User: What chemical problem does a binder face on the FAD assembly factor SdhE from Pseudomonadota? The starting design is an 87-residue minibinder.

Target sequence: MTEDQNASLDTRRKRLLYRANHRGTYENDLMIGGFVKARIAGMSEQELDEIEAVMEFPDAELADWLTGRKPIPAYADSPMLRRIREAALAGK

Starting binder: SPKEEVRRIYGILEGALQAIMAPIRATIVALKRKIRLNGGKATKEDAEALKLHEAMFMTELGKMRIVDRIKDNALRFLNGEEPLPPQ

Co-folded model of the target and the binder:
């Protein structure tokens, strides 16, 4: 998704995109913000629910999980979190 | 081996904390979804429950962080390494 396409997003997607890119930590802005920006226009409502839930975790835990420094614990595991980690570890 | 025993003991502790955290997490997710589907409006009861469960989750997460740090320092000791600096 280009930045011009971002302007046509509905209110929910705009808010989630803003949240994803304003985490306040360099690692998470790159990993989560980049992932969401590229995909949010095509996400289903279920995927939006999942990305919202992922973004509720504290930045320290997210950074450890997404970089592979720590395994994803059972209480946090979801298909969306694993997708973000896969993209982050692949440098995408 | 000593490292395997450290991992086993702290794995039991981590598993117990995760078992407590999982239902708290599930309740938070369900409450936030309920509020969102209600136009962002929470009843007093749901707002209080959400605040309570968020506080409970952060408490248990704090315990998890302590357990992980103690485990890491035990493994570092067995490797002949210095402990992690205090937070």
């Amino acid at each position: 998704m280009t930045e011009d396409q971002n302007a046509s997003l509905d209110t929910r997607r705009k808010r989630l995109l803003y949240r994803a890119n304003h985490r306040g930590t360099y690692e998470n802005d790159l990993m989560i913000g980049g992932f969401v920006k590229a995909r949010i226009a095509g996400m289903s409502e279920q995927e939006l629910d999942e990305i919202e839930a992922v973004m509720e975790f504290p930045d320290a835990e997210l950074a450890d999980w997404l970089t592979g420094r720590k395994p994803i614990p059972a209480y946090a595991d979801s298909p969306m979190l694993r997708r973000i980690r896969e993209a982050a570890l692949a440098g995408k | 081996s000593p490292k395997e025993e450290v991992r086993r003991i702290y794995g039991i502790l981590e598993g117990a904390l995760q078992a407590i955290m999982a239902p708290i997490r599930a309740t938070i997710v369900a409450l936030k979804r309920k509020i969102r589907l209600n136009g962002g409006k929470a009843t007093k009861e749901d707002a209080e429950a959400l605040k309570l469960h968020e506080a409970m989750f952060m408490t248990e997460l704090g315990k998890m962080r302590i357990v992980d740090r103690i485990k890491d320092n035990a493994l570092r000791f067995l490797n002949g390494e210095e402990p992690l600096p205090p937070q």

Model: The site mixes acidic side chains, which are costly to pull out of water, with aromatic rings and prolines that offer nonpolar surface. A binder has to accommodate both along one face. Every effect on binding described here rests on a calculation rather than an experiment, and the structures are computed too. Each step mutates the binder and is compared with the parent sequence, the best design up to that point.

User: What does Arg36Asp do?

Model: Computed binding goes down sharply. Arg36, on the binder's first helix, forms salt bridges with target Asp49 and Glu52, despite lying against target Arg12. Aspartate would face those two acids with a like charge, which probably explains why the variant has no reliably predicted placement.

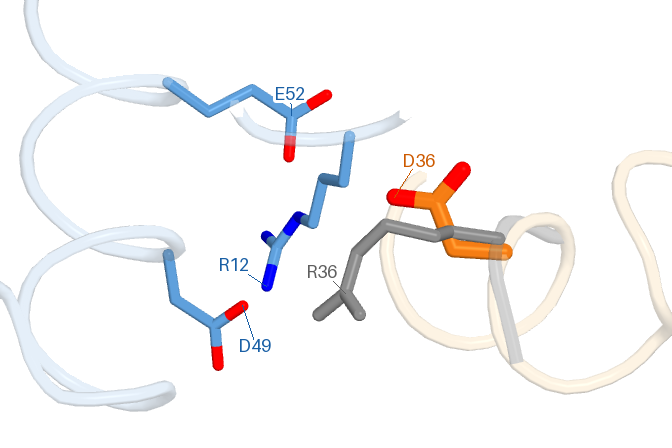
Arg36Asp overlaid on the parent's pose, with the old side chain gray, the new one orange, and target Arg12, Asp49 and Glu52 blue. Dashes in these pictures mark polar contacts in a single prediction; only those that persist from model to model count as bonds in the text.

User: And Met58Val, on the second helix?

Model: It scores far below the parent sequence, with no dependable binding mode. Binder Met58 has no consistent contact with the target, so the contacts do not explain this. Valine's branched side chain may suit the helix poorly.

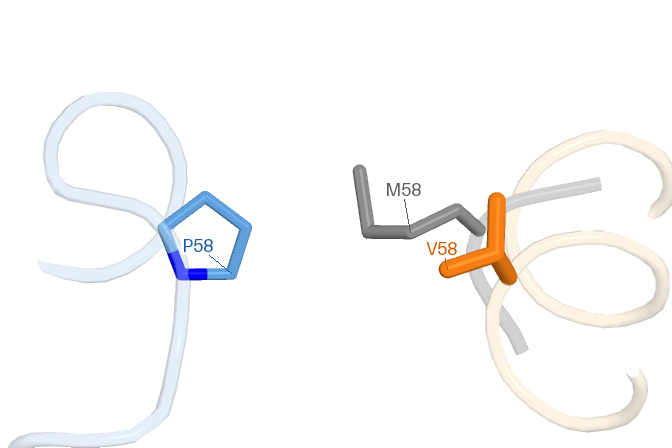
Met58Val shown with target Pro58.

User: How does Arg25His fare?

Model: It is predicted to bind far better and becomes the parent sequence. Like arginine, histidine at this first-helix position hydrogen-bonds to the backbone of target Ala53 and rests against target Phe57. It also packs against Ala53, while binder Gln18 gains a hydrogen bond to the backbone of target Tyr75. The compact ring seems to fit more closely than a long, flexible chain.

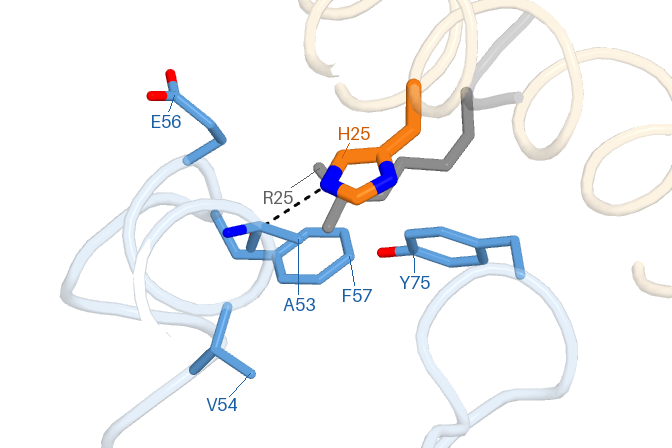
Arg25His among target Ala53, Val54, Glu56, Phe57 and Tyr75.

User: What about Val29Ala, one turn along?

Model: Computed binding goes down a long way. Binder Val29 sits against target Ala53, and with alanine the complex cannot be modelled confidently. A lone methyl group may be too small to cover that part of the target helix.

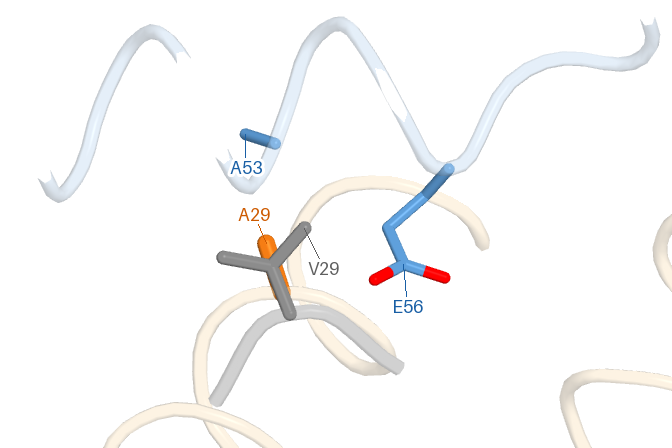
Val29Ala beside target Ala53 and Glu56.

User: What happens with Arg33Tyr and Arg36His together?

Model: The pair scores far below the parent sequence and leaves the binder's placement uncertain. Both first-helix arginines pair with target Asp49, and binder Arg36 also reaches target Glu52. Losing two positive charges is the likely cause, though neither mutation is tested alone.

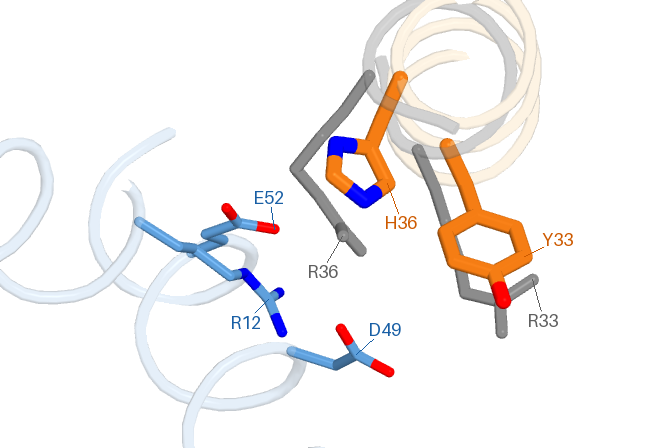
Arg33Tyr and Arg36His overlaid on the parent's pose near target Arg12, Asp49 and Glu52.

User: And Arg65Lys?

Model: Computed binding is essentially unchanged, so arginine stays. Lysine preserves the second helix's salt bridge to target Glu61, suggesting that either positive group serves. Elsewhere, packing is both gained and lost: target Pro58, for example, meets binder Phe57 in place of binder Leu61.

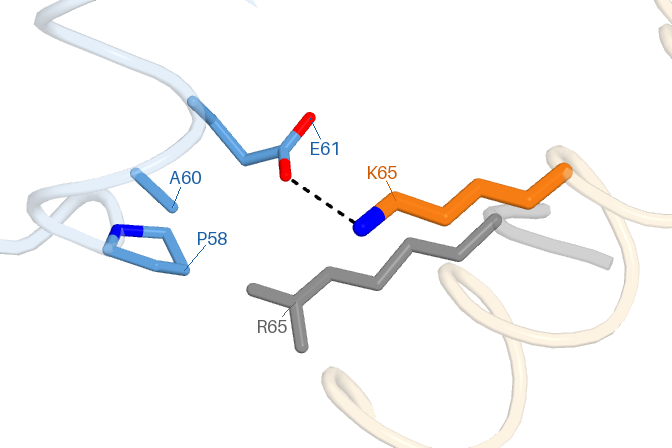
Arg65Lys with target Pro58, Ala60 and Glu61.

User: What comes of His25Tyr with Arg36Gln?

Model: This variant is predicted to bind far worse, and no trustworthy arrangement emerges. Tyrosine may be too bulky where histidine fits against target Ala53 and Phe57, and neutral glutamine cannot form salt bridges with target Asp49 and Glu52. Either could account for the loss.

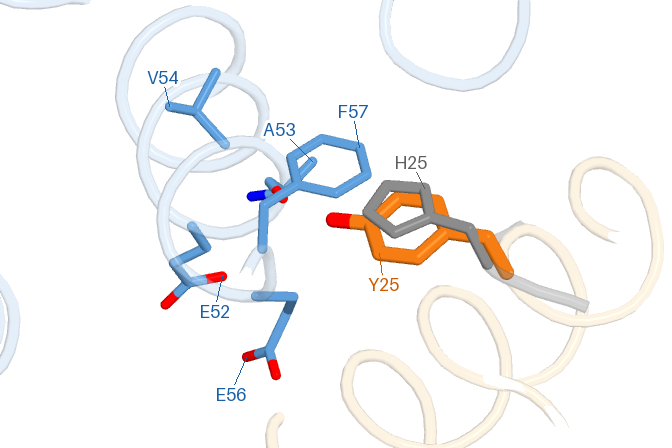
His25Tyr superimposed on the parent's pose beside target Ala53, Glu56 and Phe57.

User: How about Gln18Ile with Arg36Tyr?

Model: Computed binding goes down steeply, without a clear docking position. Gln18, on the binder's first helix, touches target Pro73 and Tyr75 and hydrogen-bonds to the target backbone at Ala74 and Tyr75. Isoleucine's side chain cannot make those bonds, but tyrosine also removes the charge at binder position 36, so the effects cannot be separated.

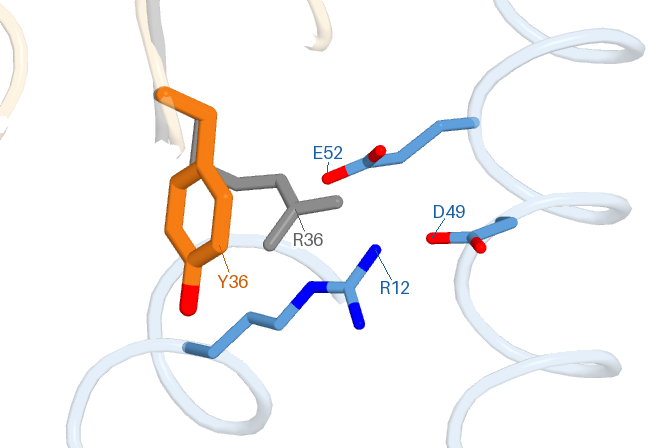
Arg36Tyr placed on the parent's pose with target Arg12, Asp49 and Glu52.

User: What do Val29Met and His53Tyr do?

Model: They score about level with the parent sequence and are not kept. Methionine extends valine's contact with target Ala53 to target Glu52 and Glu56, while neither residue at position 53 of the binder's second helix steadily engages the target. The added packing may be offset by two losses: binder Arg33's salt bridge to target Asp49, and binder Gln18's hydrogen bond to target Tyr75.

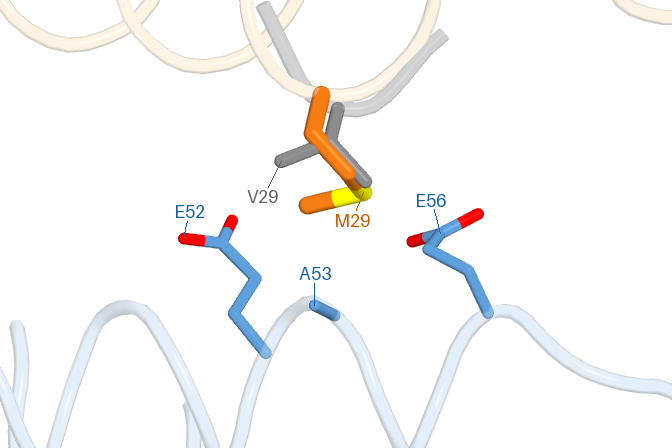
Val29Met alongside target Glu52, Ala53 and Glu56.

User: And Ile28His with Arg65Ala?

Model: The result scores far below the parent sequence, with its bound geometry unresolved. Ile28, on the binder's first helix, only grazes target Glu56, whereas binder Arg65 pairs with target Glu61. Alanine cannot supply that salt bridge, but the polar histidine ring could also be responsible.

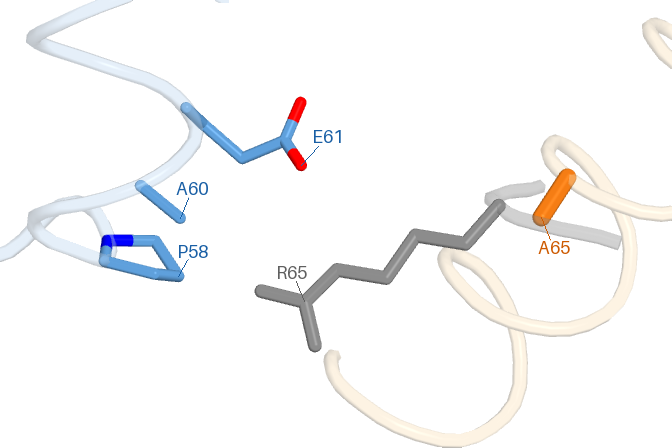
Arg65Ala near target Pro58, Ala60 and Glu61.

User: What does the binder mutation Phe57Met give?

Model: Computed binding goes down. The phenylalanine on the second helix lies against the target's own Phe57 and Tyr75, while methionine merely brushes target Pro58. The first helix gains packing on target Glu56, but binder Gln18 loses its hydrogen bonds to the target backbone. A flat ring appears to match this aromatic patch better than a flexible chain.

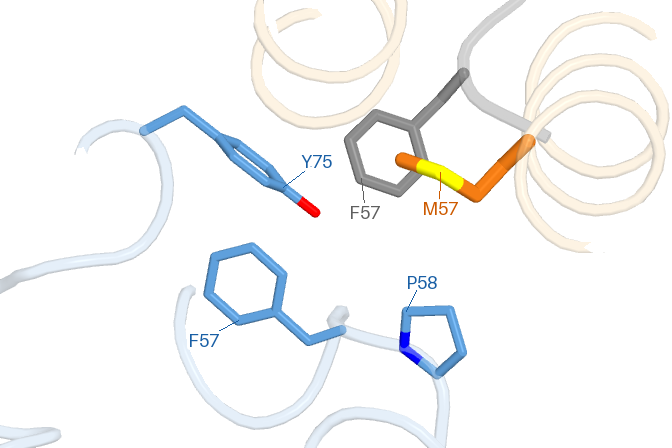
Binder Phe57Met with target Phe57, Pro58 and Tyr75.

User: What about Val29Met paired with Arg33Lys?

Model: This scores above the parent sequence, and both mutations are carried forward. Methionine again spreads from target Ala53 onto Glu52 and Glu56, and lysine keeps the salt bridge to target Asp49. Arginine lost that bridge in the earlier methionine variant, so lysine may be the more compatible neighbour, although no step isolates either mutation.

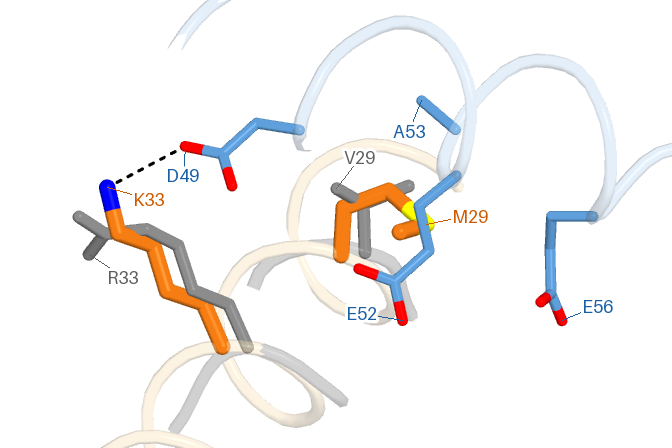
Val29Met and Arg33Lys facing target Asp49, Glu52, Ala53 and Glu56.

User: How do Met29Lys and Glu54Asn fare?

Model: Together they are predicted to bind far worse, and the modelled complex is unreliable. On charge alone that is surprising: lysine would lie near target Glu52 and Glu56, and asparagine removes a second-helix acid close to that same Glu56. Perhaps covering target Ala53 takes a nonpolar side chain, though the asparagine may contribute too.

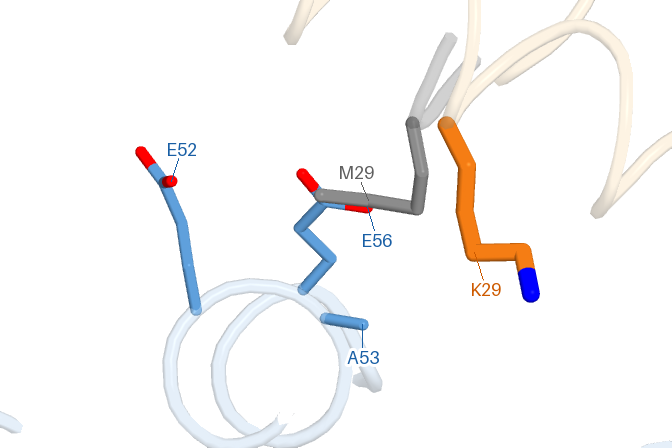
Met29Lys next to target Glu52, Ala53 and Glu56.

User: And Gln18Arg?

Model: Computed binding goes down heavily. In the parent sequence, binder Gln18 nestles against target Pro73, Ala74 and Tyr75 and hydrogen-bonds to the Ala74 backbone. Arginine yields no convincing placement, possibly because it is too long, or its charge unwelcome, so near the target backbone.

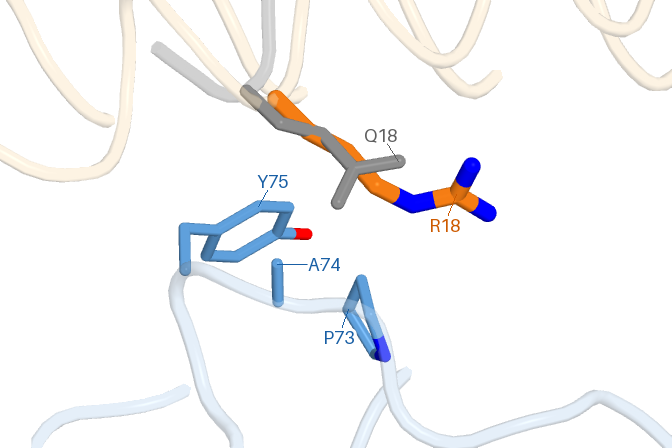
Gln18Arg beside target Pro73, Ala74 and Tyr75.

User: What happens with Leu61Lys and Arg65Tyr?

Model: They score far below the parent sequence, leaving no secure model of the complex. On the binder's second helix, Leu61 leans on target Pro58 and Glu61, and Arg65 pairs with that glutamate. Putting a charge into a nonpolar contact and removing a salt bridge are both plausible causes.

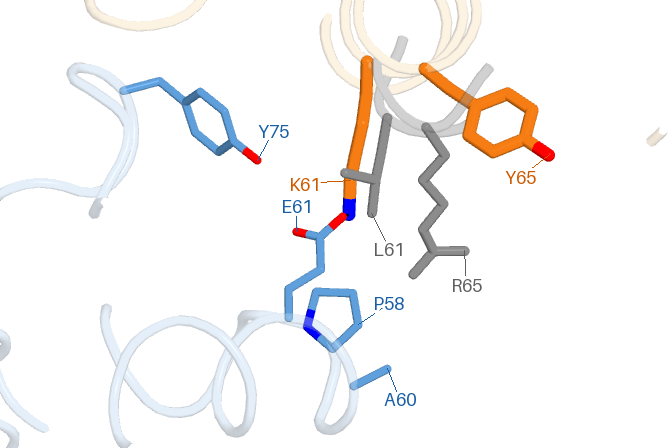
Leu61Lys and Arg65Tyr with target Pro58, Ala60, Glu61 and Tyr75.

User: What does Gln18Ser do?

Model: Computed binding goes up, and serine joins the parent sequence. It still touches target Ala74 and Tyr75, but gives up glutamine's hydrogen bond and its contact with target Pro73. The contacts alone do not explain the gain; a small side chain may simply be easier to accommodate.

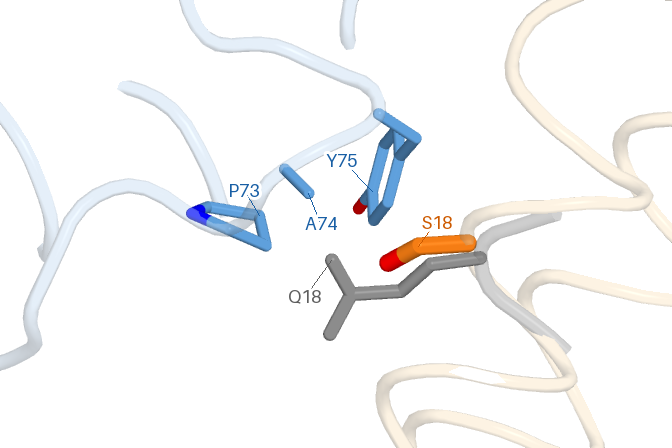
Gln18Ser near target Pro73, Ala74 and Tyr75.

User: How about Ala22Lys with Leu75Met?

Model: Predicted binding stays about the same, so the parent sequence stands. Lysine on the first helix contacts target Tyr75 as alanine does, presumably through its hydrocarbon stem. Binder position 75, on the second helix, has no persistent target contact with either side chain.

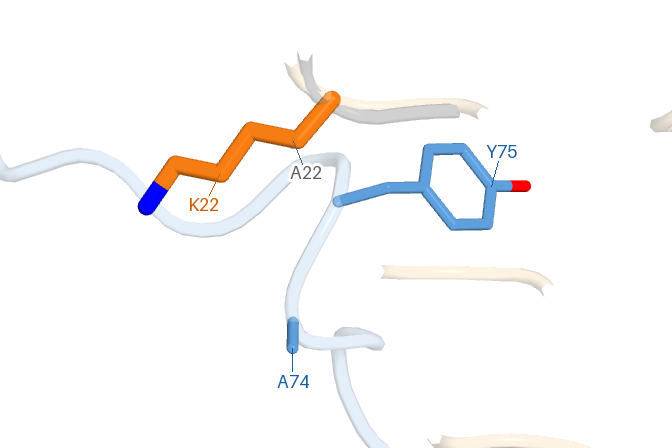
Ala22Lys alongside target Ala74 and Tyr75.

User: And Arg36Glu with Leu61Lys?

Model: The variant is predicted to bind far worse and cannot be placed with confidence. Glutamate would turn the salt bridge with target Asp49 into a repulsion, echoing Arg36Asp, while lysine may disturb leucine's packing against target Pro58 and Glu61. Their separate shares are unknown.

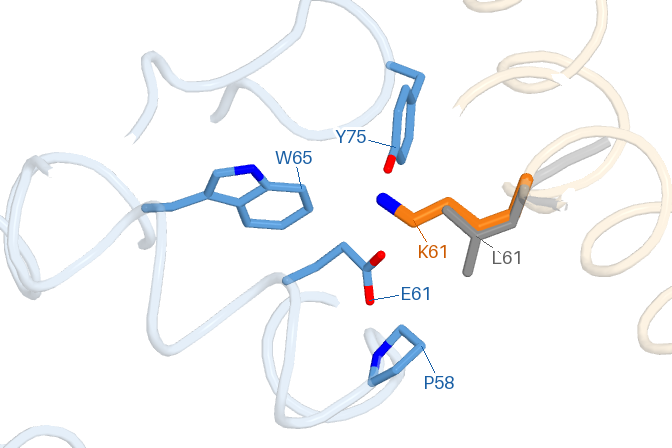
Leu61Lys overlaid on the parent's pose among target Pro58, Glu61, Trp65 and Tyr75.

User: Which design ranks highest overall?

Model: The one carrying Gln18Ser, Arg25His, Val29Met and Arg33Lys. It scores far above the starting design, and its interface is predicted with confidence.

Final sequence: SPKEEVRRIYGILEGALSAIMAPIHATIMALKKKIRLNGGKATKEDAEALKLHEAMFMTELGKMRIVDRIKDNALRFLNGEEPLPPQ

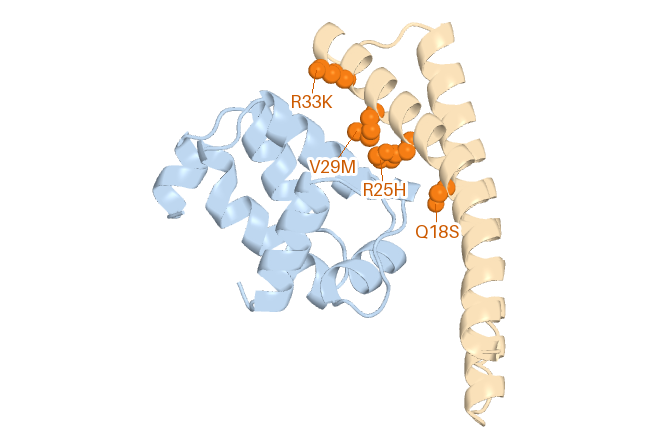
The whole final complex, with the target pale blue, the binder pale orange and the side chains that differ from the start as orange spheres.

User: What does this target want from a binder?

Model: The predictions favor positive charges facing the target's acids, with close packing in between. Binder Lys33 and Arg36 pair with target Asp49, binder Lys32 with target Glu56, and binder Arg65 with target Glu61, where lysine does about as well.

For packing, they favor histidine at binder position 25, against target Ala53 and Phe57, and a nonpolar side chain larger than alanine at 29, with methionine best when accompanied by Lys33. On the binder's second helix, phenylalanine at 57 suits the aromatic patch, and Leu61 covers target Pro58. Binder Met21, Ala22 and Met64 gather around target Tyr75, and at nearby binder position 18, small serine is preferred to glutamine.

The clearest things to avoid in the binder, each shown by a single mutation, are aspartate at 36, arginine at 18, alanine at 29, methionine at 57 and valine at 58, even though Met58 has no steady target contact. Neutral residues at 36 or 65, tyrosine at 25 or 33, histidine at 28 and lysine at 29 or 61 also look unfavorable, but those predictions come only from paired mutations.